Client: How does the starting design sit on its target, the DUF7878 domain-containing protein from a Chloroflexota bacterium?

Target: MISIDFRDARIDGRRPTERHEVLLRIVARLVVTDDGTELFAESEFPIVELAQHLWRWLRVGAVNNSGFTYKSMESEQEDLLWFARESDGWSIGSADRKIAAGVRLEEIRTASERFVDRVSVEIPGSLGVPVRDVIVGS

Starting antibody Fv: VH: EVKLVESGGGLVKPGGSLKLSCAASGFTLENKYMSWVRQTADKRLEWVASIKAYDGTEYSGSVKGRFTISRDIARNILYLQMSSLRSEDTAMYYCARFLIRYNALLYWGQGTLVTVSA VL: DVVVTQTPLSLPVSLGDQASISCRSSQSDTDFGYTLYIEWYLQKPGQSPKLLIYKNSNRFSGVPDRFSGSGSGTDFTLKISRVEAEDLGVYYCFQDGQESDTFGGGTKLEIK

Co-folded model of the target and the binder:
Amino acid sequence: MISIDFRDARIDGRRPTERHEVLLRIVARLVVTDDGTELFAESEFPIVELAQHLWRWLRVGAVNNSGFTYKSMESEQEDLLWFARESDGWSIGSADRKIAAGVRLEEIRTASERFVDRVSVEIPGSLGVPVRDVIVGS
Amino acid sequence: EVKLVESGGGLVKPGGSLKLSCAASGFTLENKYMSWVRQTADKRLEWVASIKAYDGTEYSGSVKGRFTISRDIARNILYLQMSSLRSEDTAMYYCARFLIRYNALLYWGQGTLVTVSA
Amino acid sequence: DVVVTQTPLSLPVSLGDQASISCRSSQSDTDFGYTLYIEWYLQKPGQSPKLLIYKNSNRFSGVPDRFSGSGSGTDFTLKISRVEAEDLGVYYCFQDGQESDTFGGGTKLEIK
Repeated sequence: MISIDFRDARIDGRRPTERHEVLLRIVARLVVTDDGTELFAESEFPIVELAQHLWRWLRVGAVNNSGFTYKSMESEQEDLLWFARESDGWSIGSADRKIAAGVRLEEIRTASERFVDRVSVEIPGSLGVPVRDVIVGS
Repeated sequence: EVKLVESGGGLVKPGGSLKLSCAASGFTLENKYMSWVRQTADKRLEWVASIKAYDGTEYSGSVKGRFTISRDIARNILYLQMSSLRSEDTAMYYCARFLIRYNALLYWGQGTLVTVSA
Repeated sequence: DVVVTQTPLSLPVSLGDQASISCRSSQSDTDFGYTLYIEWYLQKPGQSPKLLIYKNSNRFSGVPDRFSGSGSGTDFTLKISRVEAEDLGVYYCFQDGQESDTFGGGTKLEIK
């Protein structure tokens, strides 16, 4: 089963006081696993911005079987995480790297929902930074 | 290729006004963290003003109330409106782009010279 | 009010020497899980400043490995292991503080 997780979340630099800082200064090691096997890890990943993009996709794109692409507002040139529909199911990747293939959309939806929920609960608790209104586009 | 080009500097009398422009290319200014930094003749660098994503602004104490940072998204131009100019505002003015990933002003223009003299 | 104090203000060297520049911040980390960083810039004659080191110790892309940054808390150091002619210019430390951005006063690296 695919999982999208993070470890070692921290504030990178000065304390965020603006929306864009909340999106970008909260970083962690992003980890994608399949049944506990690590398929992908990336350090200093902007997990709140990822959560915002996943939340938007879950509301519309996932319902319509559309792909997902996350580009950071600072790094507009690279797809930092993507989900693509293919003939044999779905693929997960980052930039030019395919992380997983033949995945069911429901697994990706579940992993994305759990990731968004975990960011929404764990970051205010551990770092004292409210993130819900930033993630859900208040 | 990211590029920043300042213009609008010149000679102005104390109490006068001047509007600096910074034309950006290779990226769009919308929701980007942009700053003005000035360099005096003794080579000291001084942060002047910043505009952040969603148009939040910050000013150094030395210019607050006299200078206004703004941007025109359609033309991709950053501005610094300066008023009530003083001799100590004489400097080379740079626009620069701050990237949170580097915690730094990564891209700088070439600067435009402002001279405030009677 | 953050004050960043840079020393020395002038650093005469011979080519091939090691150079060391210090930066001290009046601001310290007062919150758990919150980090204040120092960045280092070089301004060569006739140019705008260019980033050398970010987040205390990371070399920016294309910066030679003879440049190294170190330090934490309030005390930070930039070292150049073997000064070359292209390293001459003015070095600045920088801190993006909680409410303002602050540059050090600069260190002119010059040939004695």

Consultant: The light chain covers the target's R10–R15 loop. The heavy chain meets the helix around target H20 and the loop around E74, and both chains reach R25. Numbering is sequential along each chain, and residues without a heavy or light label are the target's. All structures and binding effects here are computed, not measured.

Client: What does heavy F98T+R101M do?

Consultant: Heavy F98 grazes R25 and E74, while heavy R101 hydrogen-bonds to S75 and, through its backbone, to E74. The modelled interface deteriorates sharply. No reliable pose emerges, and neither change can be singled out.

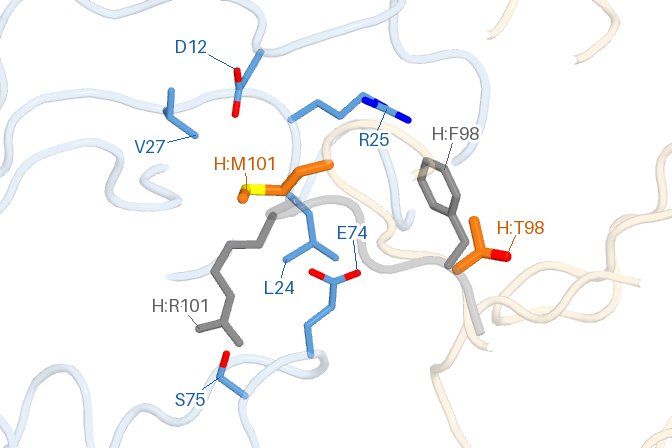
Heavy F98T+R101M laid onto the earlier pose near R25, E74 and S75, with old side chains gray, new ones orange and target residues blue. Here and below, any dashes link polar atoms that lie close in one sampled model; some don't hold up in repeat predictions, and the text doesn't count them.

Client: And heavy K32D + light Q98D?

Consultant: Heavy K32 forms a salt bridge with E76, and light Q98 hydrogen-bonds to R14 and R15. This variant is predicted to diminish binding. Light D98 pairs with R15, but heavy D32 finds no steady partner. Replacing a lysine with an acid near E76 may be the cost.

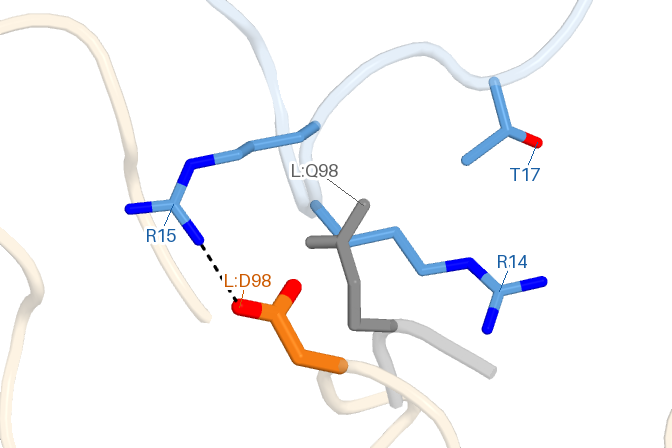
Light Q98D with target R14, R15 and T17.

Client: What about heavy N103D?

Consultant: The asparagine hydrogen-bonds to R25. The change is predicted to be tolerated, with no net gain. Aspartate makes a salt bridge there, but heavy E58 loses its own with R14, perhaps cancelling the benefit.

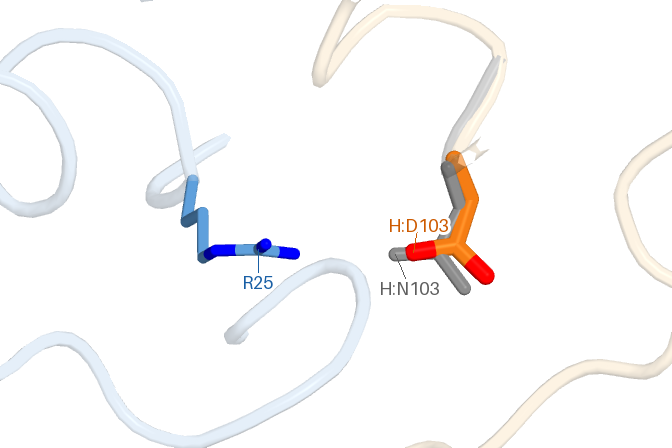
Heavy N103D with target R25.

Client: How does heavy A53V fare?

Consultant: The alanine rests against H20. The modelled interface holds level. Valine keeps H20 and also reaches M73, so there seems to be room for a little bulk but no reward.

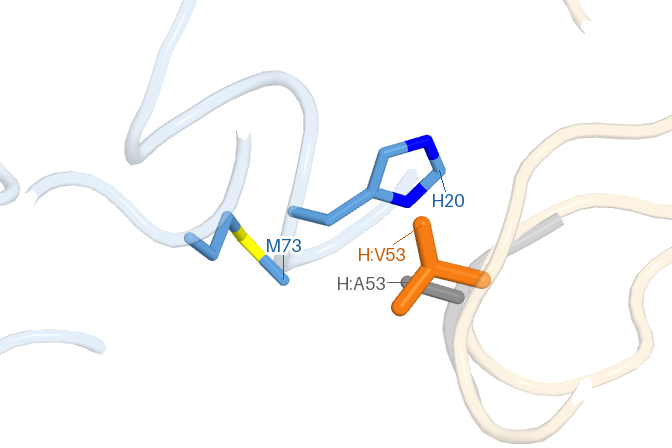
Heavy A53V with target H20 and M73.

Client: And light G97N?

Consultant: The glycine's backbone hydrogen-bonds to R14. Predicted binding is essentially unchanged. Asparagine keeps that bond, which needs no particular side chain.

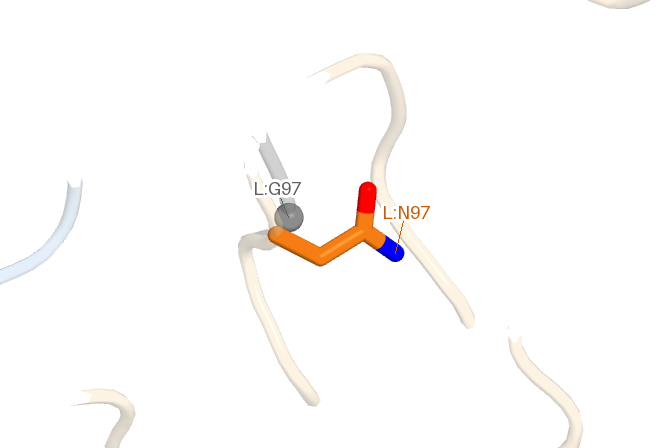
Light G97N, with no target residue close enough to draw.

Client: What happens with heavy A53V + light G33M+Y34L?

Consultant: Heavy A53 touches H20, light G33 skims I11, and light Y34 lies across I11, G13, R14 and R15. The combination is expected to hurt. Light M33 reaches R10, light L34 loses G13, and heavy I100 leaves E21. Since heavy A53V is neutral alone, suspicion falls on the two hydrophobic side chains beside this charged loop.

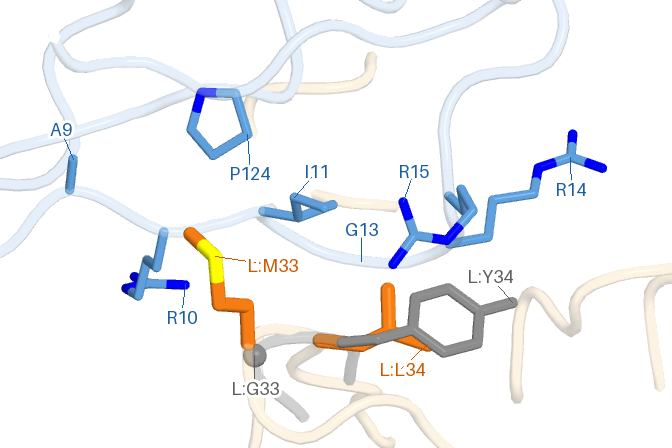
Light G33M+Y34L with target R10, I11, G13, R14 and R15.

Client: What about light Y37N?

Consultant: This tyrosine hydrogen-bonds to R10 and D12 and packs against D12 and G13. The change is predicted to be severely damaging. The model cannot settle on a pose, probably because asparagine lacks both the ring and the reach.

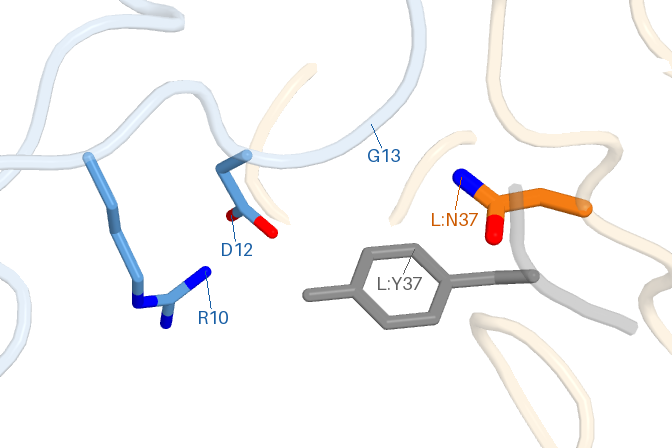
Light Y37N with target R10, D12 and G13.

Client: And heavy Y54W + light D31Y+Y37G?

Consultant: Heavy Y54 lies against R19 and H20, light D31 has no steady contact, and light Y37 holds R10, D12 and G13. The modelled interface deteriorates drastically. Again there is no dependable pose. Losing light Y37 could suffice, so this says little about the other changes.

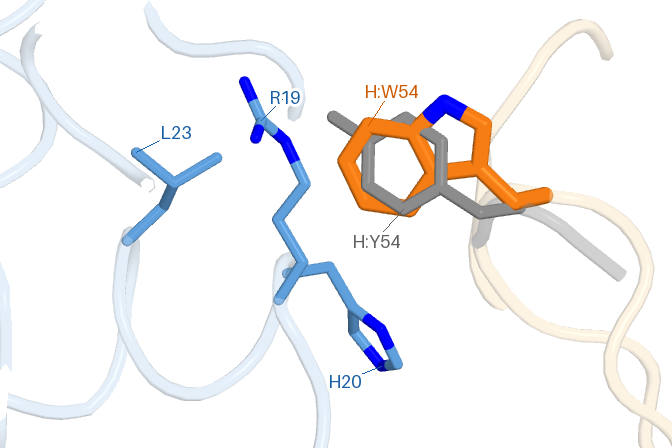
Heavy Y54W with target R19, H20 and L23.

Client: How about heavy K52N+R97Y+N103S?

Consultant: Heavy K52 packs against E18 and H20, close to the like charge of R14. Heavy R97 brushes M73 and E74, and heavy N103 bonds to R25. Together the changes are predicted to diminish binding greatly. Heavy N52 hydrogen-bonds to E18 but loses H20, and the other new residues make no steady contact. The losses may add up.

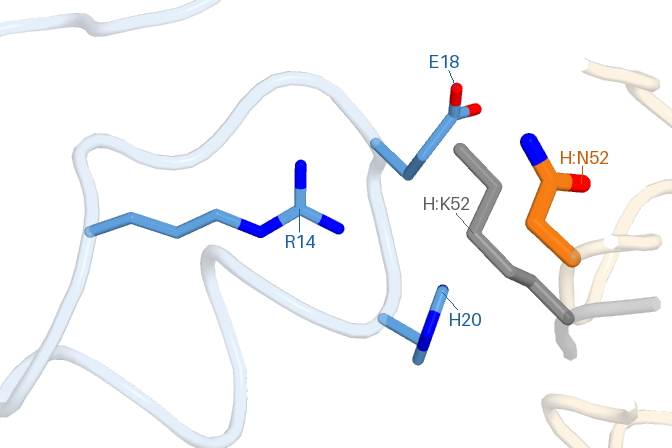
Heavy K52N with target R14, E18 and H20.

Client: What does light Y34Q do?

Consultant: The tyrosine spans I11 and G13 through R15. The modelled interface improves, and this variant becomes the running best. Glutamine still packs against R14 and R15 and adds a hydrogen bond to the R15 backbone, which a leucine side chain cannot make. Light Q27 also bonds to R14. Polar pairing seems to suit this spot better than bulk.

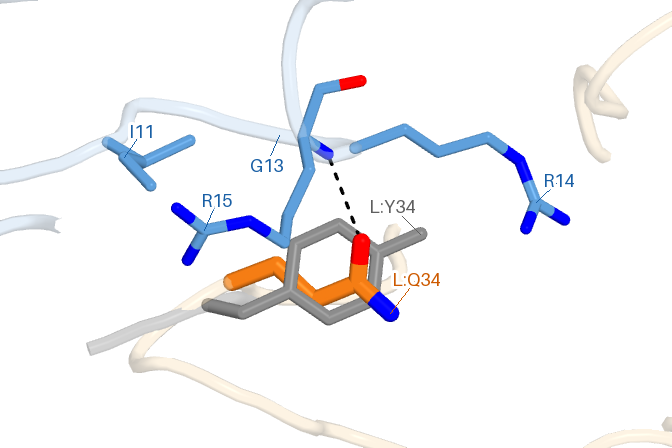
Light Y34Q with target I11, G13, R14 and R15.

Client: On that background, what about heavy N31K+E58K+L99I?

Consultant: Heavy N31 grazes M73, heavy E58 now sits near the like-charged E18, and heavy L99 packs against E74. The set is predicted to be advantageous and joins the running best. Heavy K31 and I99 keep their predecessors' contacts, while heavy K58 has no steady partner. Relief of repulsion from E18 is plausible, though no change is isolated.

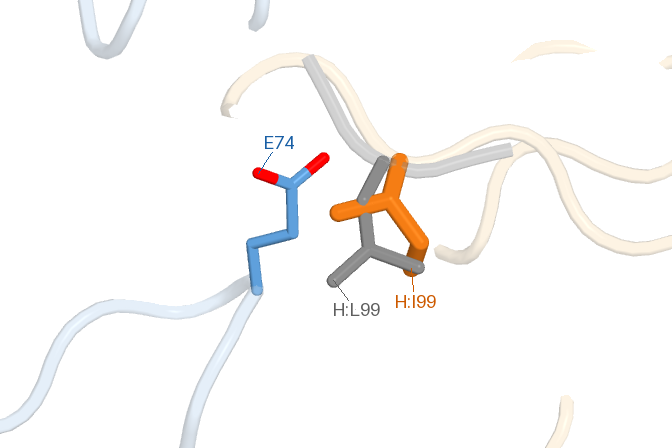
Heavy L99I with target E74.

Client: And heavy K52L?

Consultant: The lysine lies along E18 and H20. This change is expected to hurt. Leucine keeps E18 but loses H20, as asparagine does, suggesting that lysine's length matters, and perhaps its charge beside E18.

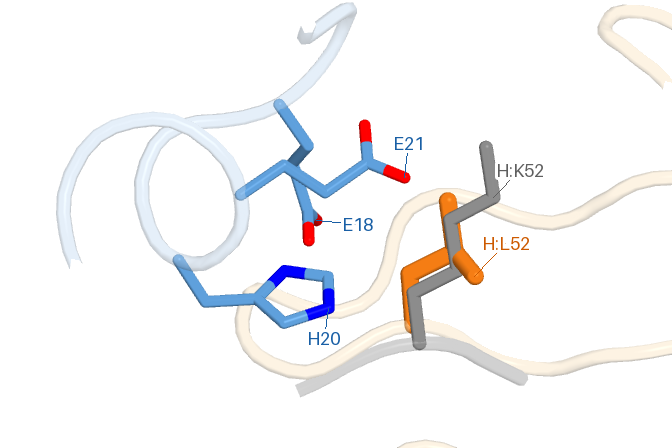
Heavy K52L with target E18, H20 and E21.

Client: What about light D96S+Q98D?

Consultant: Light D96 forms salt bridges with R14 and R25, and light Q98 now hydrogen-bonds to T17. The pair is predicted to be tolerated, leaving binding about the same. Light S96 hydrogen-bonds to R14, and light D98 takes over the salt bridge to it, though near the acidic E21. Moving the charge may be an even trade.

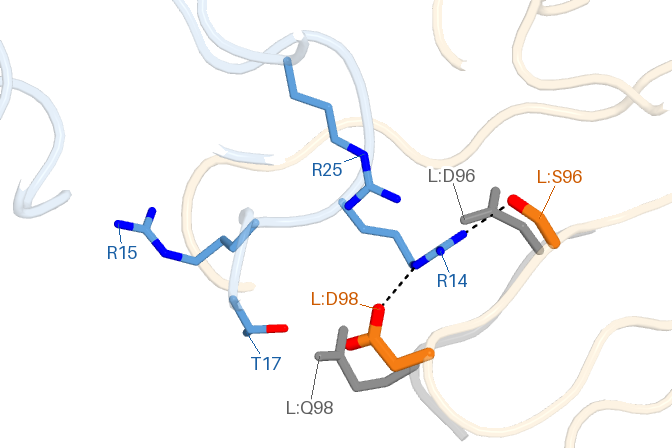
Light D96S+Q98D with target R14, R15, T17 and R25.

Client: How does heavy Y54D + light T35V fare?

Consultant: Heavy Y54 packs against R19 and H20, and light T35 bonds to G13 backbone to backbone. The variant is predicted to be highly damaging. Light V35 keeps its bond, whereas heavy D54 loses the ring's packing and puts an acid beside E18. That makes heavy Y54D the likelier cause.

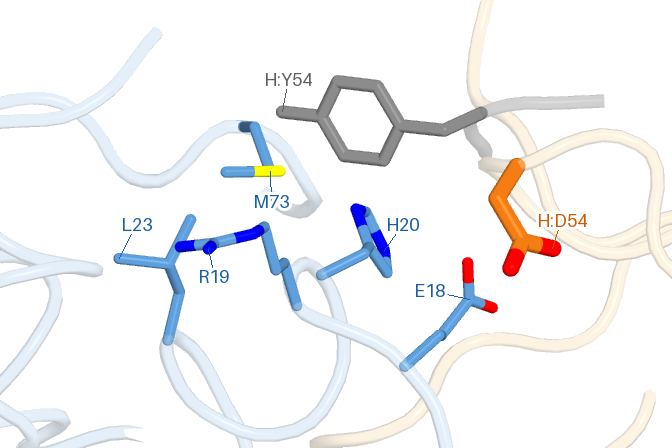
Heavy Y54D with target E18, R19 and H20.

Client: And light G33Q+Q98R?

Consultant: Light G33 only skims I11, and light Q98 bonds to T17. These changes are predicted to boost binding and are carried forward. Light Q33 hydrogen-bonds to R15 and the S126 backbone and packs against L127. Light R98 keeps T17, lies along R14 and bonds to the R15 backbone. Long polar side chains appear to extend the interface, though the credit cannot be divided.

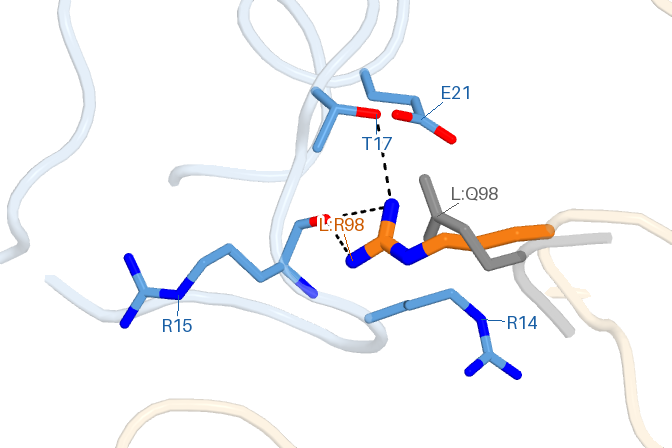
Light Q98R with target R14, R15 and T17.

Client: Which design is best overall?

Consultant: The one combining heavy N31K+E58K+L99I with light G33Q+Y34Q+Q98R. Its pose is confidently modelled, and it is predicted to bind far better than the start.

Final design: VH: EVKLVESGGGLVKPGGSLKLSCAASGFTLEKKYMSWVRQTADKRLEWVASIKAYDGTKYSGSVKGRFTISRDIARNILYLQMSSLRSEDTAMYYCARFIIRYNALLYWGQGTLVTVSA VL: DVVVTQTPLSLPVSLGDQASISCRSSQSDTDFQQTLYIEWYLQKPGQSPKLLIYKNSNRFSGVPDRFSGSGSGTDFTLKISRVEAEDLGVYYCFQDGRESDTFGGGTKLEIK

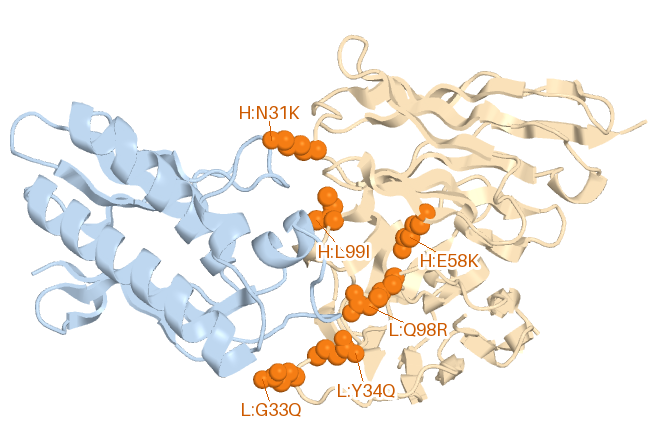
The final complex, with the target pale blue, the binder pale orange and side chains that differ from the start as orange spheres.

Client: So what does this target want from a binder?

Consultant: Along the R10–R15 loop, the predictions favor tyrosine at light 37, glutamine at light 34 and, as a pair, glutamine at light 33 with arginine at light 98. An acid at light 96 meets R14 and R25, and light K55 pairs with D12. Around E18 to H20, they favor lysine at heavy 52 and probably an aromatic ring at heavy 54. Heavy I100 and R101 hold E74 through their backbones, while asparagine or aspartate at heavy 103 serves R25.

They disfavor shrinking light Y37 or heavy K52 and, less certainly, hydrophobic replacements at light 33 and 34 or acids facing E18 and E76. An added salt bridge alone does not assure better predicted binding.